# Fitting a minibinder to an insect chitin-binding protein

The surface that our binder covered in the starting model ran from a short helix across neighboring strands and loops. It offered aromatic and other nonpolar side chains, mixed with charged groups and backbone available for hydrogen bonding. It belonged to the chitin-binding type-2 domain-containing protein of Hermetia illucens. All the structures and binding changes here were computed, and none was measured.

Target sequence: MAGSKGLLAFAFTLLLSNGIKAYKFEEPKCETAEEHYIMYPASDPRSFYVCLPDGNPRLVECDAGHVFVNDEQVYGCAPFSLWPCNKNVVPIDCSGADRDTLVRAQDPHNYWICAAPNGTPTELPCPDGKGFVKNSTHMGCISWDGWSC

Starting minibinder, 94 residues: MRERLRRLKERLKVPEKKKKRVIREYRKAKSQQSQQKIILEAAAESVALAIAVIIELYLKGELKEEILYAFLGILYKRFKKDPAFQEIKKVIDE

Folding the sequences together gives this model.
Amino acid sequence: MAGSKGLLAFAFTLLLSNGIKAYKFEEPKCETAEEHYIMYPASDPRSFYVCLPDGNPRLVECDAGHVFVNDEQVYGCAPFSLWPCNKNVVPIDCSGADRDTLVRAQDPHNYWICAAPNGTPTELPCPDGKGFVKNSTHMGCISWDGWSC
Amino acid sequence: MRERLRRLKERLKVPEKKKKRVIREYRKAKSQQSQQKIILEAAAESVALAIAVIIELYLKGELKEEILYAFLGILYKRFKKDPAFQEIKKVIDE
Repeated sequence: MAGSKGLLAFAFTLLLSNGIKAYKFEEPKCETAEEHYIMYPASDPRSFYVCLPDGNPRLVECDAGHVFVNDEQVYGCAPFSLWPCNKNVVPIDCSGADRDTLVRAQDPHNYWICAAPNGTPTELPCPDGKGFVKNSTHMGCISWDGWSC
Repeated sequence: MRERLRRLKERLKVPEKKKKRVIREYRKAKSQQSQQKIILEAAAESVALAIAVIIELYLKGELKEEILYAFLGILYKRFKKDPAFQEIKKVIDE
């Protein structure tokens, strides 16, 4: 597989590089010609940068329901379902173990909560500029610069 | 750059019927993903066709500059060695 483009120790590629783990972002400097042909992930995963001719990076928002993906199969804005960061995102179970907690939504800006006495799940947004994280030490909305999947 | 892109579009000599078909499909698309797919499918048929379509949409004001560069990035990843891509690259790099 990865062998088609050349390869390195990509025996390790079994799991690693391509979108199976952490989301990484980088605002481009737009200083070289090559940069005009690259789409760069932005801190808010629902957007990306391109370099314009004037040397300035321009932030581009994906359509609603889409995030920027850069892996071997997908490059560009793609539906939440194709995002590797969503591989383990499952619907909140308000009749079970998730009744008293928050759960990350497929939209990284949103989260689910079991509101109301009947336990009906509700999807709510984080404040502007923030995305939802849940890990062993933190649960809540955080600025995109600190966000991770 | 606009005038150089117009001249390139003319030099590519892409059949108008094919270009109009792809543009019609592009205009009907409801999402960025669908538009990307249409451009990639056009490129698989002929990179010159995809380039001509992109230029025409841009010159008509139907494609924002940042989206032009996003489409160039998508084509670059798969078709950077294609002669038609190299032609638009020369225009962009000037």

The binder's helix 5 lay across the target's Tyr37, Met39 and Phe48. Helix 6 also met Tyr37, while helix 3 reached the target around Asp63 and His66. In each round, a script mutated the best design so far, which we call the template.

## Round 1: G73A

With G73A, predicted binding became much weaker. The binder's Gly73, in helix 5, had only grazed the target's Tyr37 and Tyr75. Alanine packed against target Tyr37 and Met39, but binder Tyr69 lost its packing with target Val50, as did binder Asp93 with Tyr37. The added methyl group may have shifted how this design sat. We kept the starting template.

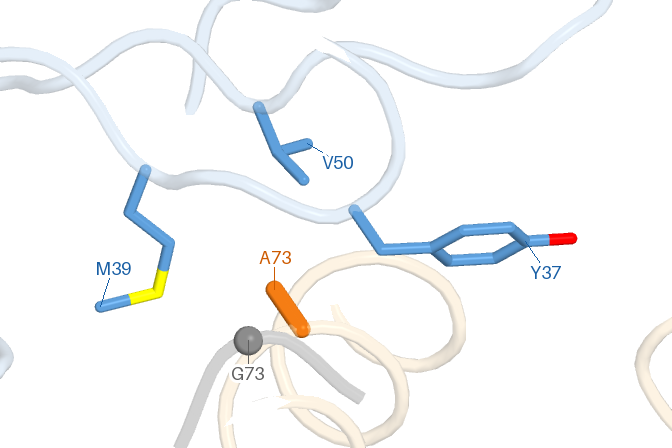
G73A is shown with the old residue in gray, the new one in orange, and the target's Tyr37, Met39 and Val50 in blue. Each close-up shows one of several predicted models, with close polar atoms joined by dashes; the text goes by what most predictions agree on, which may be fewer bonds.

## Round 2: Q32E+A70M+Y76E

The Q32E+A70M+Y76E variant was expected to be a much weaker binder. In the template, Gln32 of helix 3 hydrogen-bonded to the target backbone at Glu61 and Asp63. On helix 5, Ala70 touched target Met39 and Phe48, and Tyr76 met target Glu34 and Tyr37. The variant could not be placed reliably. New negative charges near acidic target residues may have hurt, but this round could not single out a mutation. All three were dropped.

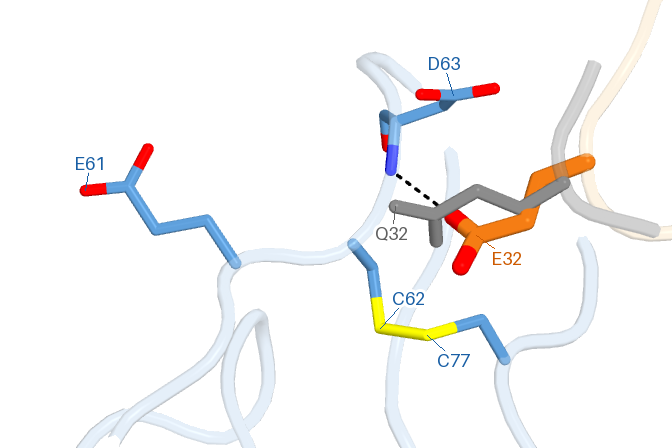
Q32E is shown with the target's Glu61, Cys62, Asp63 and Cys77.

## Round 3: Y76N

Y76N made predicted binding much weaker. The binder's Tyr76 had hydrogen-bonded to target Glu34 and rested against both it and Tyr37. With the shorter asparagine, no dependable model of the complex emerged, so there were no new contacts to explain the loss. The template stood.

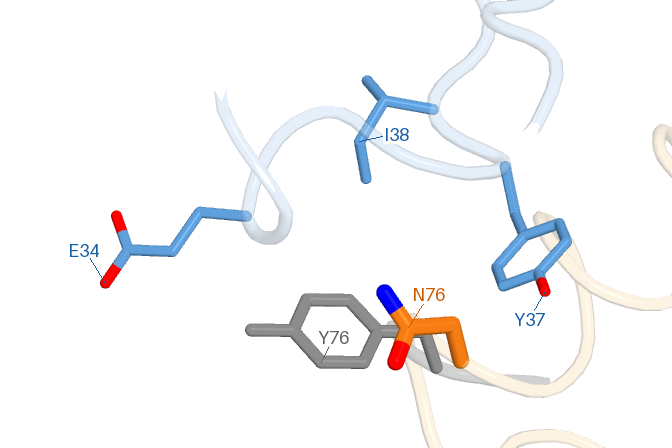
Y76N appears beside the target's Glu34, Tyr37 and Ile38.

## Round 4: D93M

For D93M, predicted binding was far weaker. The binder's Asp93, in helix 6, had both touched and hydrogen-bonded to target Tyr37. Methionine is a poor substitute for a carboxylate as a hydrogen-bond acceptor, which suggested a cause, though the variant's placement was too uncertain to check. We discarded it.

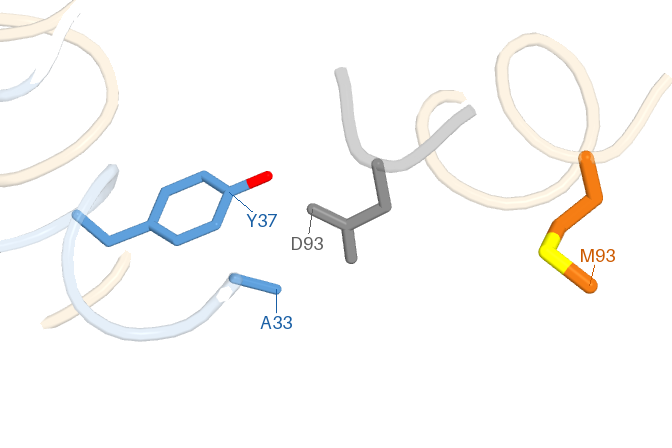
The D93M variant is laid onto the earlier design's pose, near the target's Ala33 and Tyr37.

## Round 5: Q32L

Q32L gave a design that was expected to be a stronger binder. The binder's Gln32 had lain against target Cys62 and Asp63, its side chain hydrogen-bonding to the backbone of Glu61 and Asp63. Leucine gave that up and packed against target Phe48, while its own backbone stayed bonded to Asp63.

Nearby, binder Ser31 and Gln33 gained contact with target Asp63 and Cys77 respectively, and binder Gln36 formed a hydrogen bond to the Cys77 backbone. Pairing a nonpolar side chain with an aromatic ring probably helped seat helix 3. Q32L entered the template.

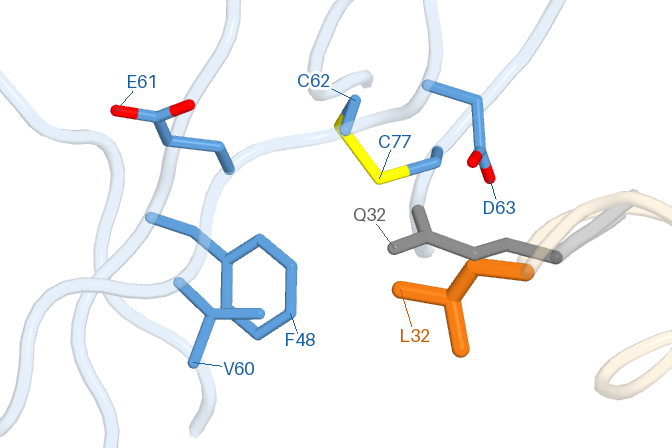
Q32L is shown among the target's Phe48, Val60, Glu61, Cys62, Asp63 and Cys77.

## Round 6: R78Y

After R78Y, predicted binding was about the same. The binder's Arg78, in helix 5, had only brushed target Gln73, whereas tyrosine leaned against target Tyr75. That aromatic contact brought no clear benefit, and the template kept arginine.

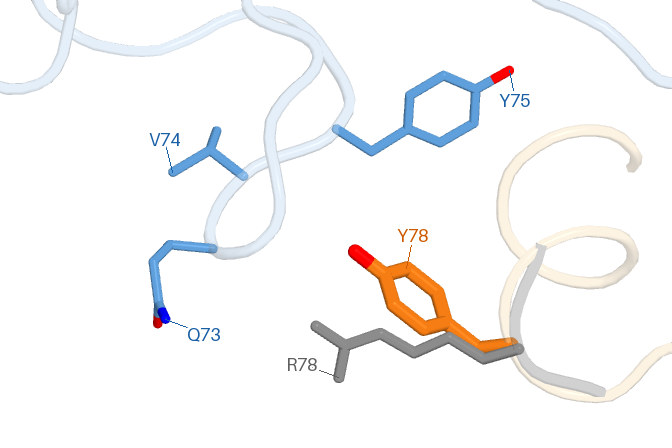
R78Y appears with the target's Gln73, Val74 and Tyr75.

## Round 7: A70M

A70M, now on its own, left predicted binding essentially unchanged. Methionine touched the same target residues as alanine, Met39 and Phe48. Meanwhile, binder Leu32 traded target Phe48 for Cys77, and binder Gln36 also packed against Cys77. The extra bulk seemed to redistribute packing without improving it, so Ala70 stayed.

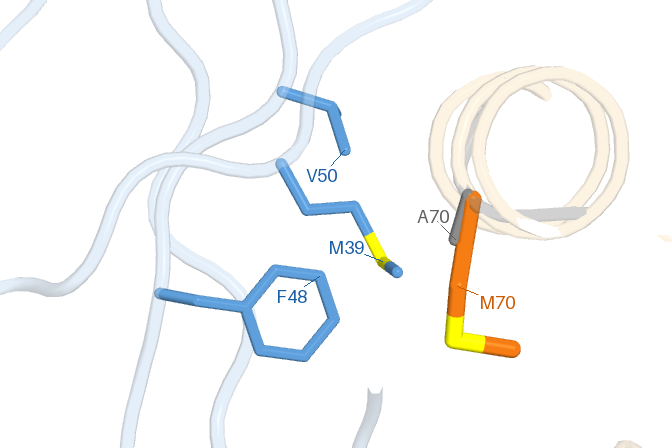
A70M is shown beside the target's Met39, Phe48 and Val50.

## Round 8: D93F

The D93F design was expected to be a far weaker binder. Phenylalanine lay against target His36 and Tyr37 but could not make aspartate's hydrogen bond to Tyr37. Farther away, binder Gln36 lost its bond to target Cys77, and binder Glu65 left target Leu52 and Pro53. Together with D93M, this suggested that nonpolar bulk could not replace the polar interaction. We retained Asp93.

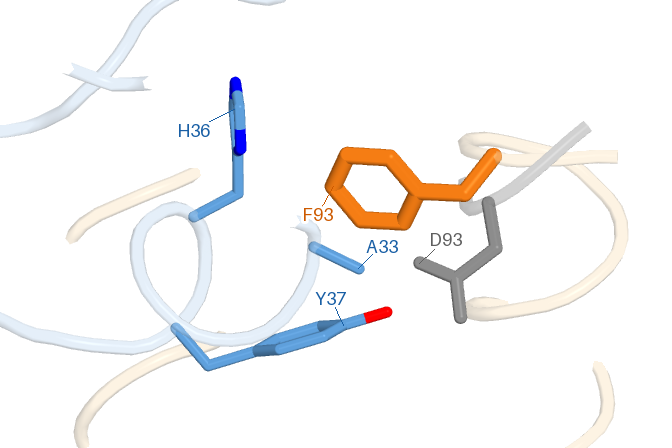
D93F appears with the target's Ala33, His36 and Tyr37.

## Round 9: Y76D

With Y76D, predicted binding stayed about level. Aspartate still touched target Tyr37 but lost tyrosine's hydrogen bond and packing with Glu34. Binder Phe85 also parted from target Tyr37, and binder Glu65 from target Pro53. These contacts did not explain why aspartate was tolerated when asparagine had cost so much, although the template had since gained Leu32. Tyr76 remained.

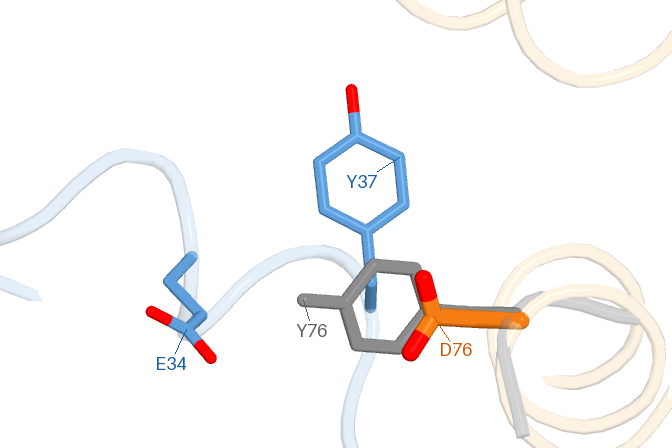
Y76D is shown next to the target's Glu34 and Tyr37.

## Round 10: K89E

K89E weakened predicted binding. Glutamate, like the original lysine in helix 6, rested against target Tyr37. The losses lay elsewhere: binder Gln36 gave up its hydrogen bond to target Cys77, and binder Tyr76 and Ile92 stopped packing against target Glu34 and Tyr37 respectively. Reversing the charge may have unsettled the binder on this rather acidic surface. The mutation was dropped.

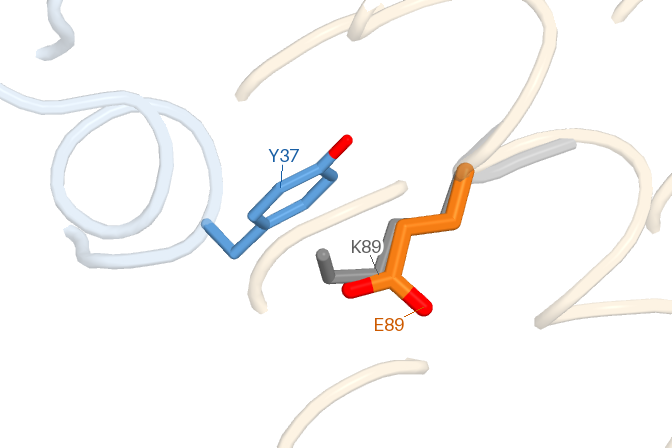
K89E appears beside the target's Tyr37.

## Round 11: R78L

The R78L variant was expected to be a weaker binder. Arginine had scarcely reached target Gln73, and leucine found no lasting partner on the target. Binder Gln36 switched its hydrogen bond from the backbone of target Cys77 to that of Tyr75. The local contacts did not account for the loss, which may have been indirect. We kept Arg78.

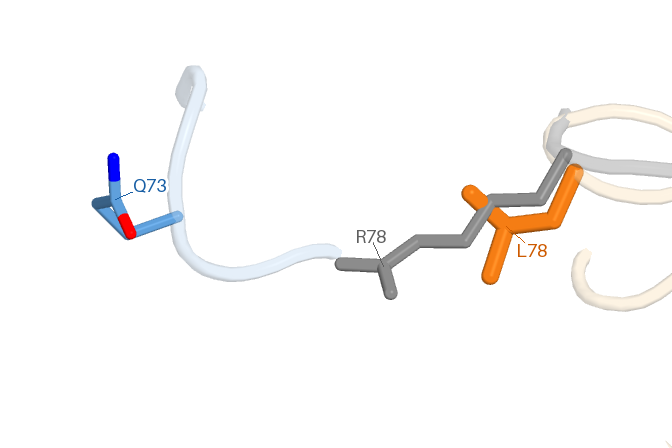
R78L is shown with the target's Gln73.

## Round 12: E65Y

With E65Y, predicted binding was weaker. The binder's Glu65, in helix 5, had touched target Leu52 and Pro53, while tyrosine met only Pro53. The bulky ring perhaps fitted this edge of the site less well, and the template did not change.

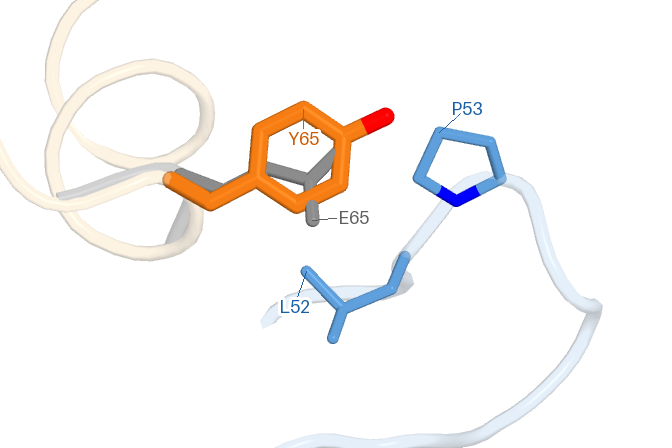
E65Y appears near the target's Leu52 and Pro53.

## Round 13: K77L

K77L led to much weaker predicted binding. The binder's Lys77, in helix 5, had lain along target Tyr75 and hydrogen-bonded to Asn70. Leucine preserved only the packing. Binder Tyr76 also lost its hold on target Glu34, and binder Glu65 left target Pro53. Lysine probably suited this spot because it combines a hydrocarbon stem for the ring with an amino tip for the amide. It stayed in the template.

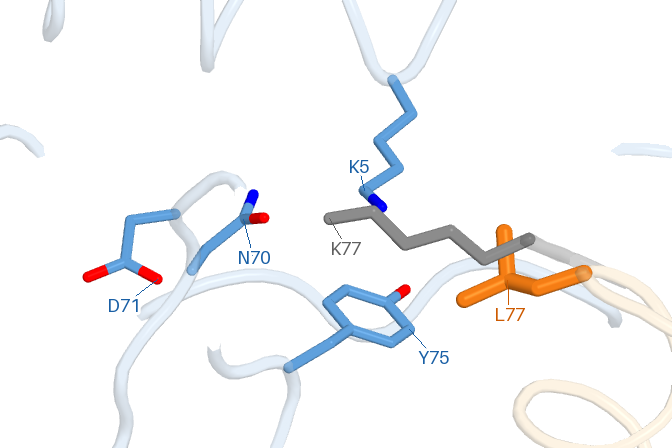
K77L is shown among the target's Lys5, Asn70, Asp71 and Tyr75.

## Round 14: G73A

G73A, made this time on the Q32L template, was expected to give a stronger binder. Glycine had only skimmed target Tyr37, Ile38 and Tyr75. Alanine packed against Tyr37 and Ile38, without the losses seen in round 1. Its methyl group plausibly filled a small gap, and alanine also favors helices.

The two templates differed only at position 32, so Leu32 may have seated the binder in a way that made room for the methyl. The template now carried Q32L+G73A.

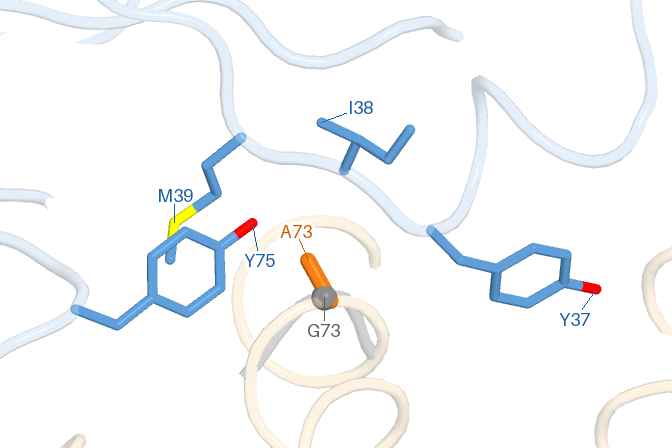
G73A appears with the target's Tyr37, Ile38, Met39 and Tyr75.

## Round 15: R78Y

On this template, R78Y made no appreciable difference to predicted binding. Arginine had no persistent contact, and tyrosine again reached target Tyr75. Binder Gln36 and Ala73 gained packing with target Gly76 and Met39 respectively. Once more, added contacts did not translate into a gain, and the mutation was set aside.

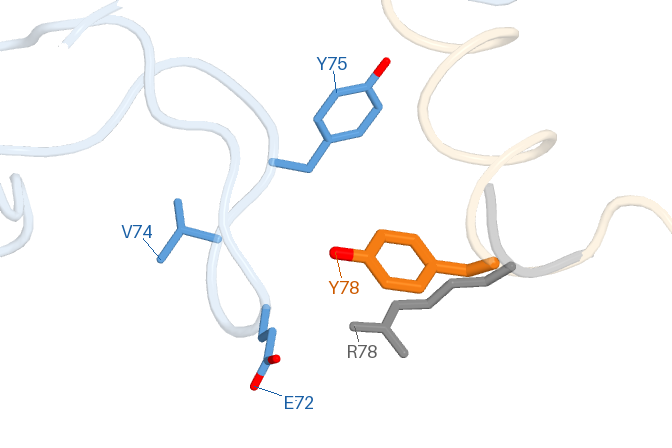
R78Y is shown beside the target's Glu72, Val74 and Tyr75.

## Round 16: D93E

The D93E variant was expected to bind about as well as the template. Glutamate kept the hydrogen bond to target Tyr37 while its packing moved from that residue to Ala33, and binder Ile92 lost touch with Tyr37. Set against methionine and phenylalanine, this supported the idea that the carboxylate mattered more than side-chain length. Asp93 was retained.

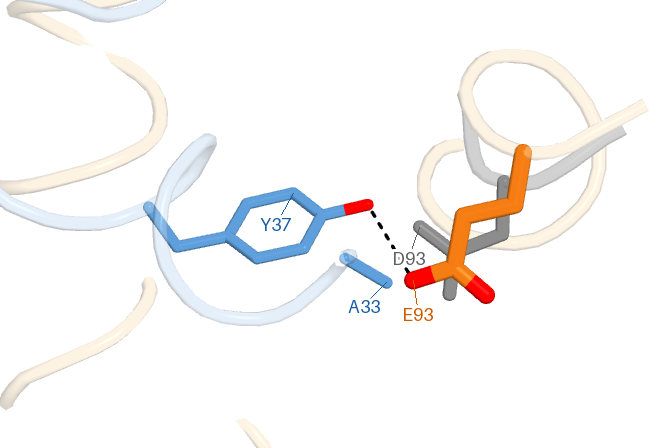
D93E appears with the target's Ala33 and Tyr37.

## Round 17: S31T+Q33F+E65D

With S31T+Q33F+E65D, predicted binding was stronger. In a binder loop, Thr31 kept serine's contact with target Asp63 and added His66. In helix 3, Phe33 kept glutamine's contacts with target His66, Cys77 and Pro79 and extended to Ala78 and Leu82. Binder Asp65 hardly reached target Leu52, where glutamate had packed.

Binder Leu32, Gln36 and Ala73 also gained packing with target Cys77, Gly76 and Met39 respectively. An aromatic ring on a largely nonpolar patch was an appealing explanation, but no variant isolated any of the three mutations. All were carried forward.

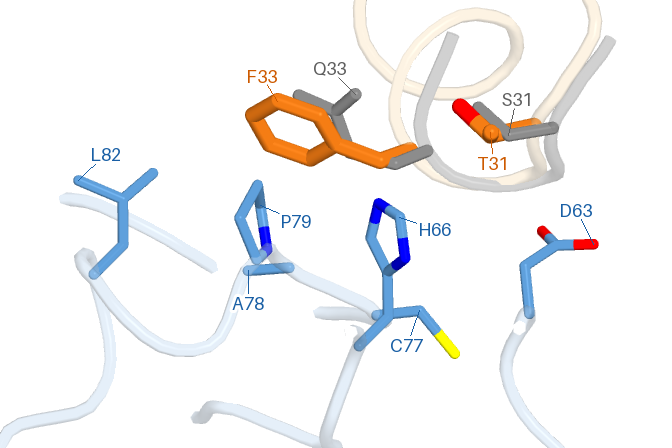
Q33F and S31T are shown with the target's Asp63, His66, Cys77, Ala78, Pro79 and Leu82.

## The design with S31T+Q32L+Q33F+E65D+G73A

That template was the best design overall. Its interface was modelled with confidence, and it was expected to be a much stronger binder than the starting design.

Final sequence: MRERLRRLKERLKVPEKKKKRVIREYRKAKTLFSQQKIILEAAAESVALAIAVIIELYLKGELKDEILYAFLAILYKRFKKDPAFQEIKKVIDE

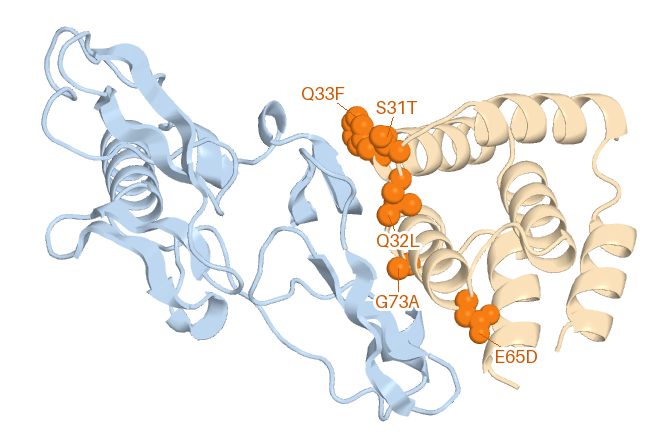
The whole final complex is shown with the target in pale blue, the binder in pale orange, and the side chains that differ from the start as orange spheres.

So what did this target want? Around binder helix 3, the predictions favored leucine at 32 against target Phe48, with Gln36 bonding to the backbone of target Cys77. They also favored Thr31, Phe33 and the more distant Asp65, though only as a set.

Along helix 5, they favored small side chains near target Met39: alanine sufficed at 70, and helped at 73 once Leu32 was present. Binder Leu72, Tyr76, Phe85, Lys89 and Ile92 gathered around target Tyr37. The preferred polar partners were lysine at 77 for target Asn70 and a carboxylate at 93 for Tyr37. Binder Glu66 formed a salt bridge with target Arg58, and binder Tyr69 lay against target His36, Val50 and Pro53, but neither position was varied.

The predictions argued against nonpolar replacements at binder positions 77 and 93, glutamate at 89, tyrosine at 65, leucine at 78 and, at least in the starting design, asparagine at 76. Methionine at 70 and tyrosine at 78 offered no clear gain.